# Designing a nanobody against a Nocardia AraC/XylS-type protein

The target is an HTH araC/xylS-type domain-containing protein from Nocardia sp. MDA0666.

Target sequence: MVRSLVRQVGELHAGHGDWTAVDFAVAYSSALVLLDGALNHDRTRVAAGGRYANLAARAREVMEIHAGDSRLTPDAVAGLCGCSRRTLHSALTEATGLAPAALLRTIRLDRARRRLSSPLPVDMDTVAHQAGFTTTRRFREAFQRRYGRSPEQMRAELYGP

Starting nanobody, numbered sequentially along the chain: QVQLAESGGGLVQAGGSLRLSCAASGRISNLGFMGWFRQAPGKERDFVAGILWSSGYAYYADSVKGRFTITRDNYKNTLYLQMDSLKPEDTAVYYCKGVYSDDGDDDSEEVWGQGTLVTVSS

All structures here are computer models, and their binding outcomes are predicted rather than measured.

## The CDR1 and CDR3 loops

The first step pairs Ser29Asn with Phe33Trp in the binder's CDR1. Ser29 makes a backbone hydrogen bond to the target's Arg71, while Phe33 rests against the target's Ala76, Gly79 and Leu80. Binding-wise, the variant is predicted to be severely impaired. It has no reliable pose. Tryptophan may be too bulky for this patch, but either mutation could be responsible.

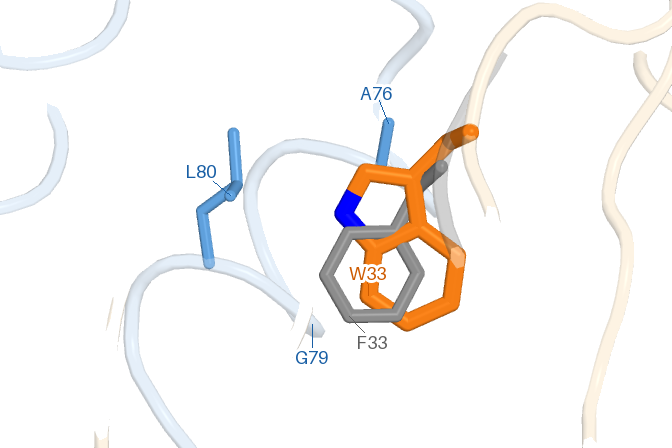
Phe33Trp beside target Ala76, Gly79 and Leu80, with the old side chain gray, the new one orange and target residues blue. Only one of the repeated predictions is pictured each time, with dashes for its possible hydrogen bonds; the text goes by what most predictions agree on, which may be fewer bonds.

Next is Asp105Tyr in CDR3, where the aspartate only grazes the target's Arg138. Assuming the binder acquires it, the complex is expected to be far less stable. No convincing placement emerges, perhaps because a large, neutral ring replaces an acid near several target arginines.

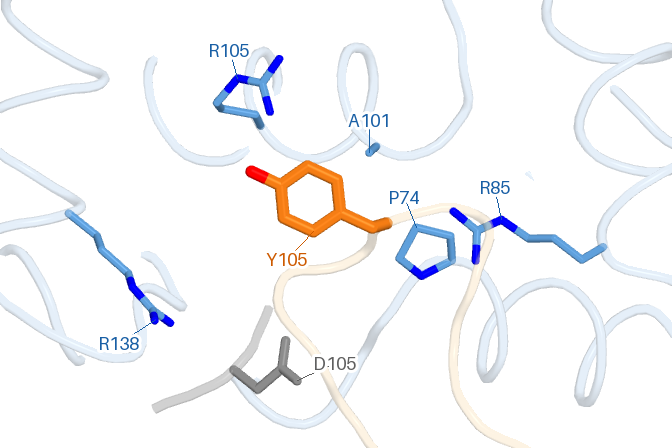
Asp105Tyr overlaid on the earlier pose, near target Arg85, Arg105 and Arg138.

Asp102Gly removes a CDR3 side chain that has no lasting contact with the target. The model suggests a tighter binder, and this becomes the working design. Gly102 makes no steady contact either, but its neighbors engage: Asp103 forms a backbone hydrogen bond to the target's Arg138, and Asp105 and Asp106 form salt bridges with the target's Arg105 and Arg85, respectively. Glycine's flexibility plausibly lets the loop bring its acids to these arginines.

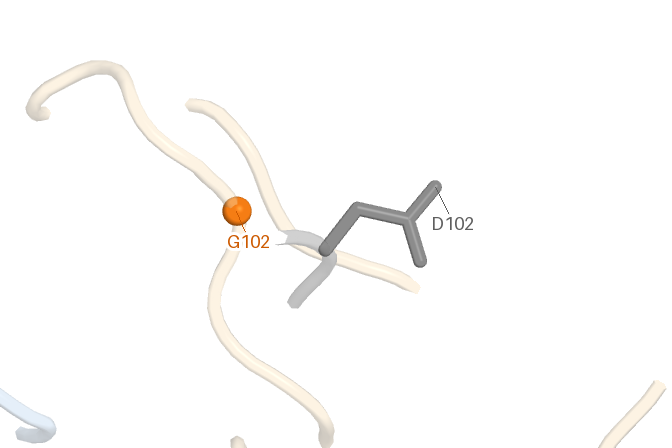
Asp102Gly, with no target residue close enough to draw.

Leu31Ile changes a CDR1 residue whose backbone hydrogen bonds to the target's Arg71. Predicted binding improves, so the mutation is kept. Ile31 makes the same bond, while the bridge from binder Asp106 to target Arg85 disappears. The contacts do not explain the gain.

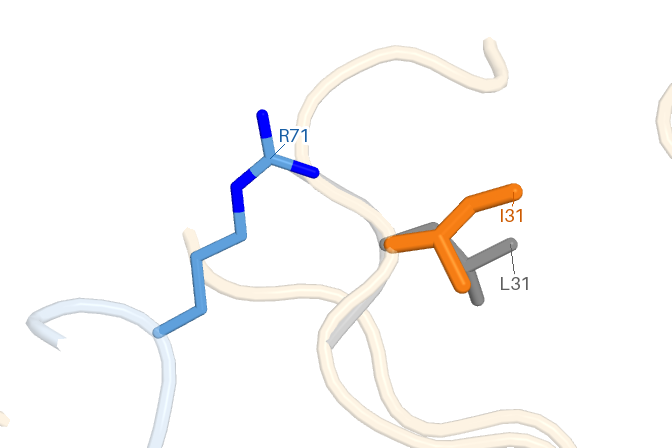
Leu31Ile near target Arg71, with the old binder overlaid on the new pose.

Ser108Lys replaces a CDR3 serine that lies against the target's Thr73 and hydrogen bonds to its Asp75. With this change, the modelled complex is much less stable, and its pose is uncertain. Although lysine could pair with an aspartate, this spot probably suits a short hydrogen-bonding group better than a long, charged one.

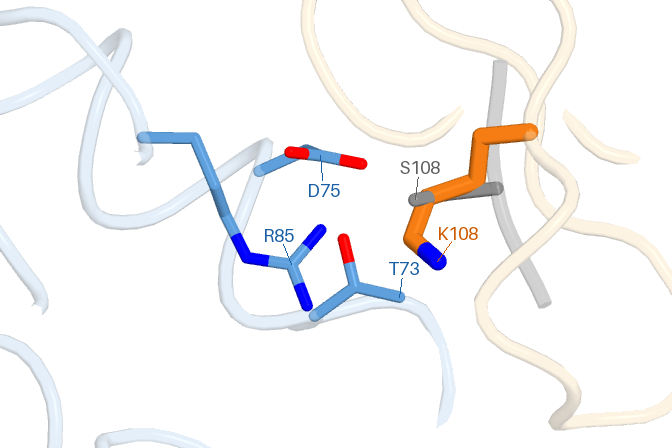
Ser108Lys among target Thr73, Asp75 and Arg85.

## The CDR2 side

Ser54Asp alters a binder residue in faint contact with the target's Asp69 and Arg71. The variant is predicted to bind more loosely than the working design. Asp54 only brushes Asp69 and no longer meets Arg71, so repulsion between the acids is a reasonable explanation.

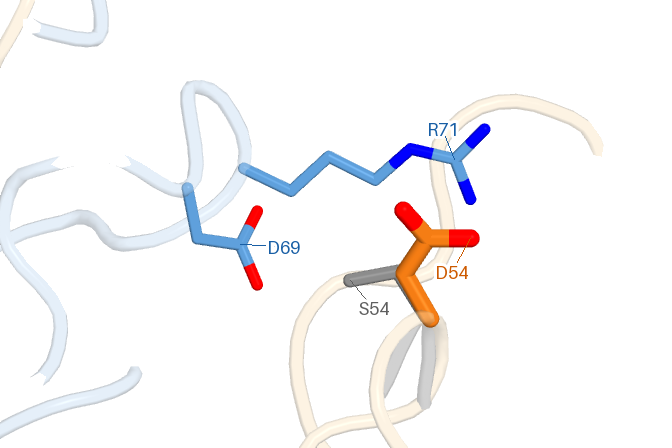
Ser54Asp beside target Asp69 and Arg71.

Gly50Met adds a side chain where the binder just reaches the target's Leu80. In binding terms, the prediction is much worse. The model cannot settle on a pose, suggesting that there is too little room here for methionine.

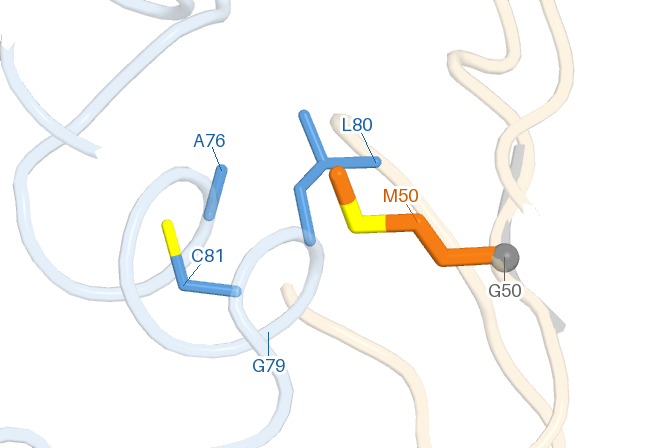
Gly50Met overlaid on the earlier pose, near target Ala76, Gly79, Leu80 and Cys81.

Leu52Pro swaps out a binder leucine nestled against the target's His66 and Leu80. If the binder takes this mutation, the complex is expected to lose a great deal of stability. No dependable pose remains. Proline lacks leucine's hydrophobic reach and may also distort the CDR2 backbone.

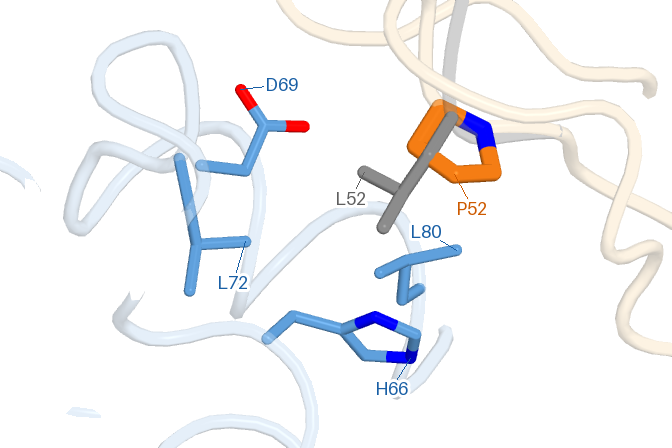
Leu52Pro overlaid on the earlier pose, near target His66, Leu72 and Leu80.

## Around the target's Gly79 and Arg105

At the base of CDR3, Lys97Ile replaces a lysine that lightly touches the target's Gly79 and Cys83. This binder is predicted to be far looser than the working design, with no clear placement. Such faint contacts hardly account for that, though the lysine might help support the loop.

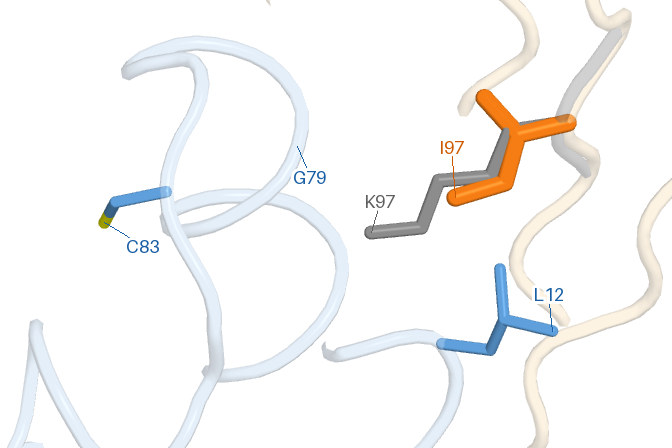
Lys97Ile overlaid on the earlier pose, near target Leu12, Gly79 and Cys83.

The next step combines Phe33Gln and Glu110Asn. The binder's Phe33 covers the target's Ala76, Gly79 and Leu80, and its Glu110 presses against the similarly charged target Asp75. Computed binding is badly impaired, and the pose is unreliable. Losing the aromatic ring could outweigh any relief from charge repulsion, but the two effects cannot be separated.

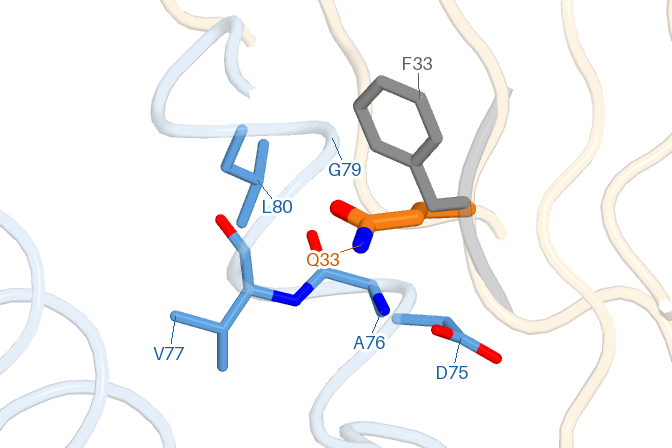
Phe33Gln overlaid on the earlier pose, near target Ala76, Gly79 and Leu80.

Asp105Glu lengthens a binder acid that, in the current model, only skims the target's Thr73, Phe133, Thr134 and Arg138. With it, the complex is predicted to be more stable, and the working design is updated. Glu105 lies against the target's Arg105 and forms a salt bridge with it. Binder Asp106 also regains its bridge to target Arg85, and binder Ser101 meets target Arg71. Together with the tyrosine result, this suggests that position 105 needs a negative charge and benefits from extra reach.

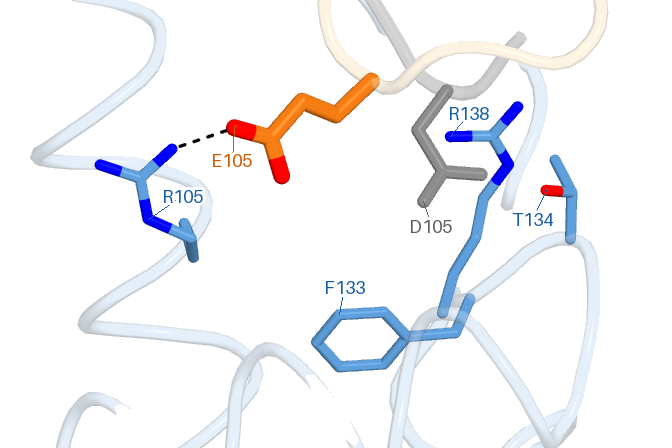
Asp105Glu with target Arg105, Phe133, Thr134 and Arg138.

## The target loop at Asp69 and Arg71

Ser54Arg returns to the CDR2 serine that sits at the fringe of the target's Asp69 and Arg71. The prediction is tighter binding, and the mutation carries forward. Arg54 leans on Asp69 and forms a salt bridge with it, despite coming near the positive Arg71. Elsewhere, binder Tyr59 leaves target Val62, and binder Asp106 approaches the like-charged target Asp75. Since aspartate at position 54 went the other way, complementing Asp69 seems to matter most.

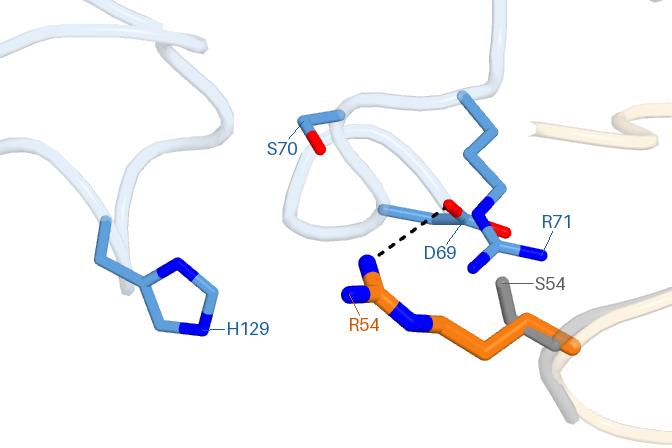
Ser54Arg beside target Asp69, Ser70 and Arg71.

Gly32Ala adds a methyl group to a CDR1 residue that scarcely reaches the target's Arg71. Binding-wise, the variant is predicted to be about unchanged, and it is not kept. Ala32 now rests on Arg71, and binder Tyr59 recovers its contact with target Val62, but these additions apparently contribute little.

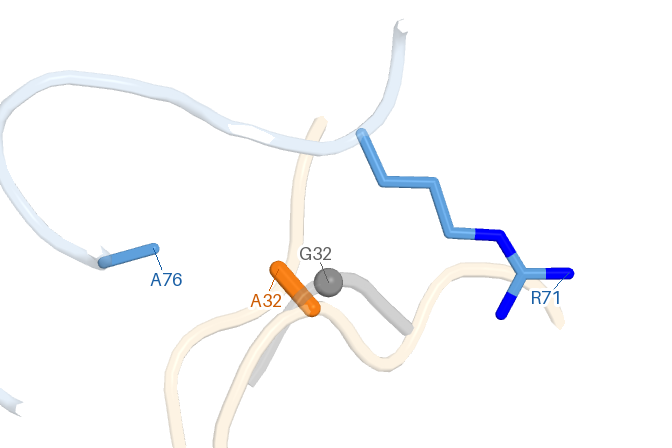
Gly32Ala near target Arg71 and Ala76.

Ser101Ala removes the hydroxyl from a CDR3 residue lying against the target's Arg71. Should the binder acquire it, the complex is expected to be about as stable as before, so serine stays. Alanine keeps the contact, suggesting that the hydroxyl is dispensable. Binder Arg54 loses both its bridge to target Asp69 and its proximity to Arg71, changes that may offset each other.

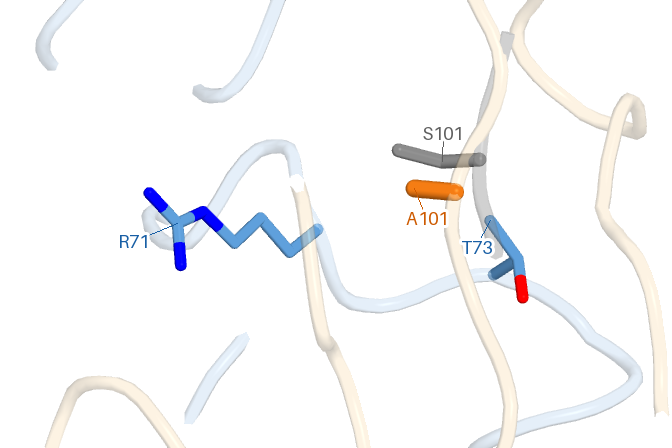
Ser101Ala near target Arg71 and Thr73.

Ile31Glu puts an acid where the binder's backbone hydrogen bonds to the target's Arg71. The model points to a much looser binder than the working design and finds no trustworthy pose. A nearby arginine does not guarantee a salt bridge. Leucine and isoleucine both support the backbone bond, so a hydrophobic side chain may be needed to hold CDR1 in shape.

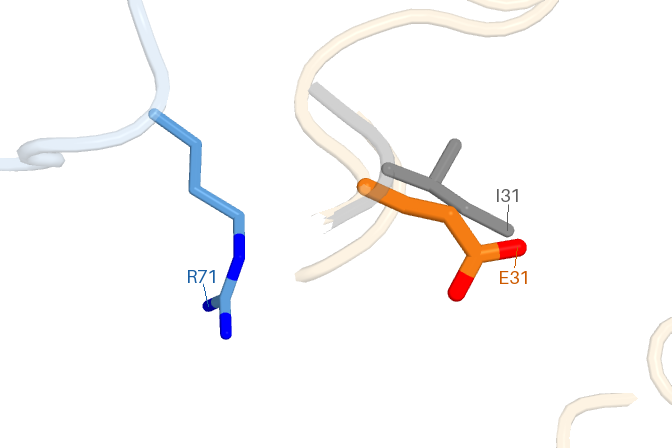
Ile31Glu beside target Arg71.

## The target helix from Asp75 to Leu80

Phe33Tyr arrives together with Tyr100Leu. The binder's Phe33 sits on the target's Ala76, Gly79 and Leu80, whereas its Tyr100 has no consistent target contact. Predicted binding improves, and both mutations join the working design. Tyr33 preserves the packing and adds a hydrogen bond to the Gly79 backbone, while Leu100 still makes no steady contact. Some binder contacts lapse: Phe37 with target Gly82, Glu110's packing with target Asp75, and a hydrogen bond from Ser108 to target Thr73. Tyrosine's new bond is an appealing explanation, but neither mutation is tested alone.

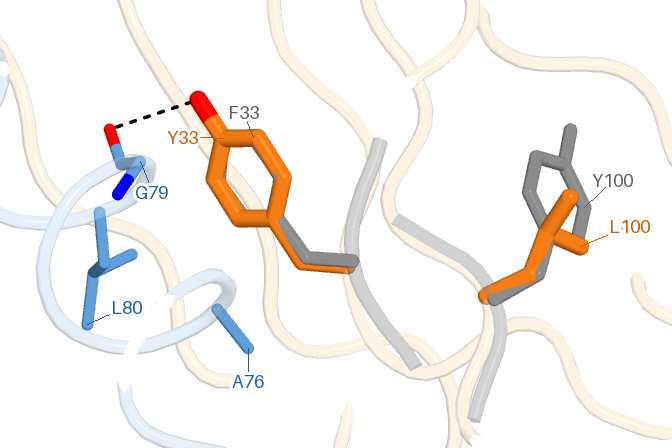
Phe33Tyr and Tyr100Leu, with target Ala76, Gly79 and Leu80.

Val99Glu changes a CDR3 valine tucked against the target's Asp75 and Ala76. Given this mutation, the modelled complex is far less stable and lacks a credible pose. Glutamate would probably bury a negative charge right beside Asp75.

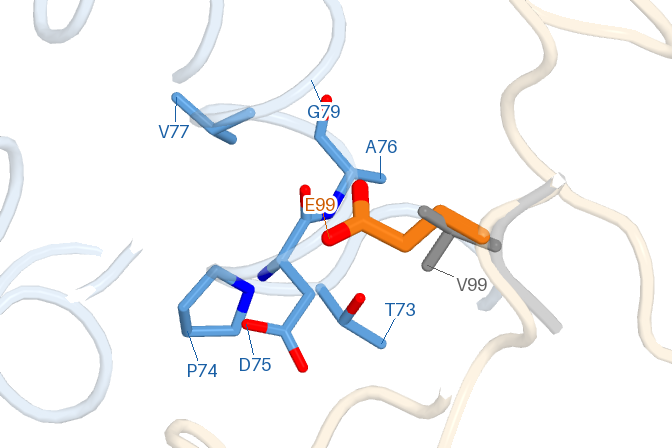
Val99Glu overlaid on the earlier pose, near target Asp75 and Ala76.

Leu52Phe is paired with Ser108Gly. The binder's Leu52 fits against the target's His66, Leu72 and Leu80, and its Ser108 touches target Thr73 and hydrogen bonds to target Asp75. The variant is predicted to bind far more loosely than the working design, with no well-defined pose. Phenylalanine may crowd its site and glycine gives up the hydroxyl, so either or both could be at fault.

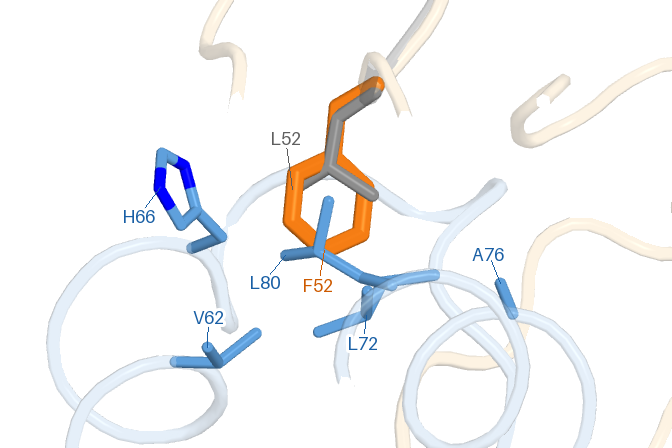
Leu52Phe overlaid on the earlier pose, near target His66, Leu72 and Leu80.

## The whole interface

The best design carries Leu31Ile, Phe33Tyr, Ser54Arg, Tyr100Leu, Asp102Gly and Asp105Glu. It is predicted to bind far better than the starting nanobody, and its interface is modelled with confidence.

Final sequence: QVQLAESGGGLVQAGGSLRLSCAASGRISNIGYMGWFRQAPGKERDFVAGILWRSGYAYYADSVKGRFTITRDNYKNTLYLQMDSLKPEDTAVYYCKGVLSGDGEDDSEEVWGQGTLVTVSS

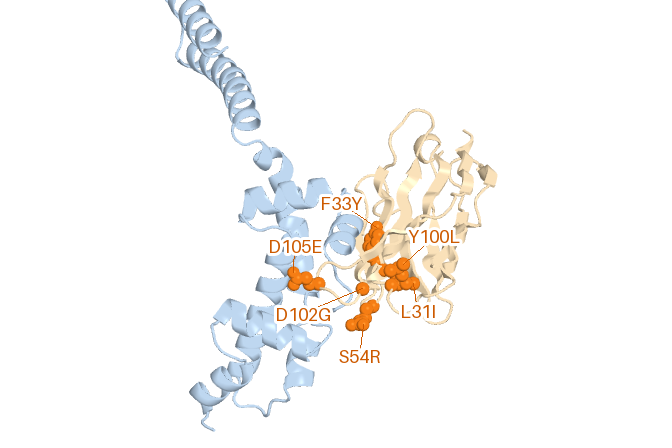
The final complex, with the target pale blue, the binder pale orange and side chains that differ from the start as orange spheres.

The predictions favor close-fitting hydrophobic and aromatic side chains around the target's Leu80. Binder Tyr33, Phe47, Leu52, Tyr57 and Tyr59 all meet that residue, with Leu52 and Tyr57 also covering target His66, and Tyr59 hydrogen bonding to target Arg58. Binder position 33 appears to suit phenylalanine or tyrosine, position 50 glycine, and position 99 a compact nonpolar residue against target Asp75 and Ala76.

Around this center, the models favor matched polar groups. Binder Glu105 and Asp106 pair with target Arg105 and Arg85, probably helped by a flexible Gly102, while the backbone of binder Asp103 bonds to target Thr134 and Arg138. Small, polar Ser108 serves the target's Asp75, and hydrophobic Ile31 offers its backbone to the target's Arg71. Arginine is preferred at binder position 54, although in the final model it rests on target Asp69 without a salt bridge.

The predictions argue against acids at binder positions 31, 54 and 99, long side chains like methionine at 50 or lysine at 108, proline at 52, tyrosine at 105, and trading Lys97 for isoleucine. An opposite charge nearby is not enough on its own: the side chain also has to suit the space and the loop that carries it.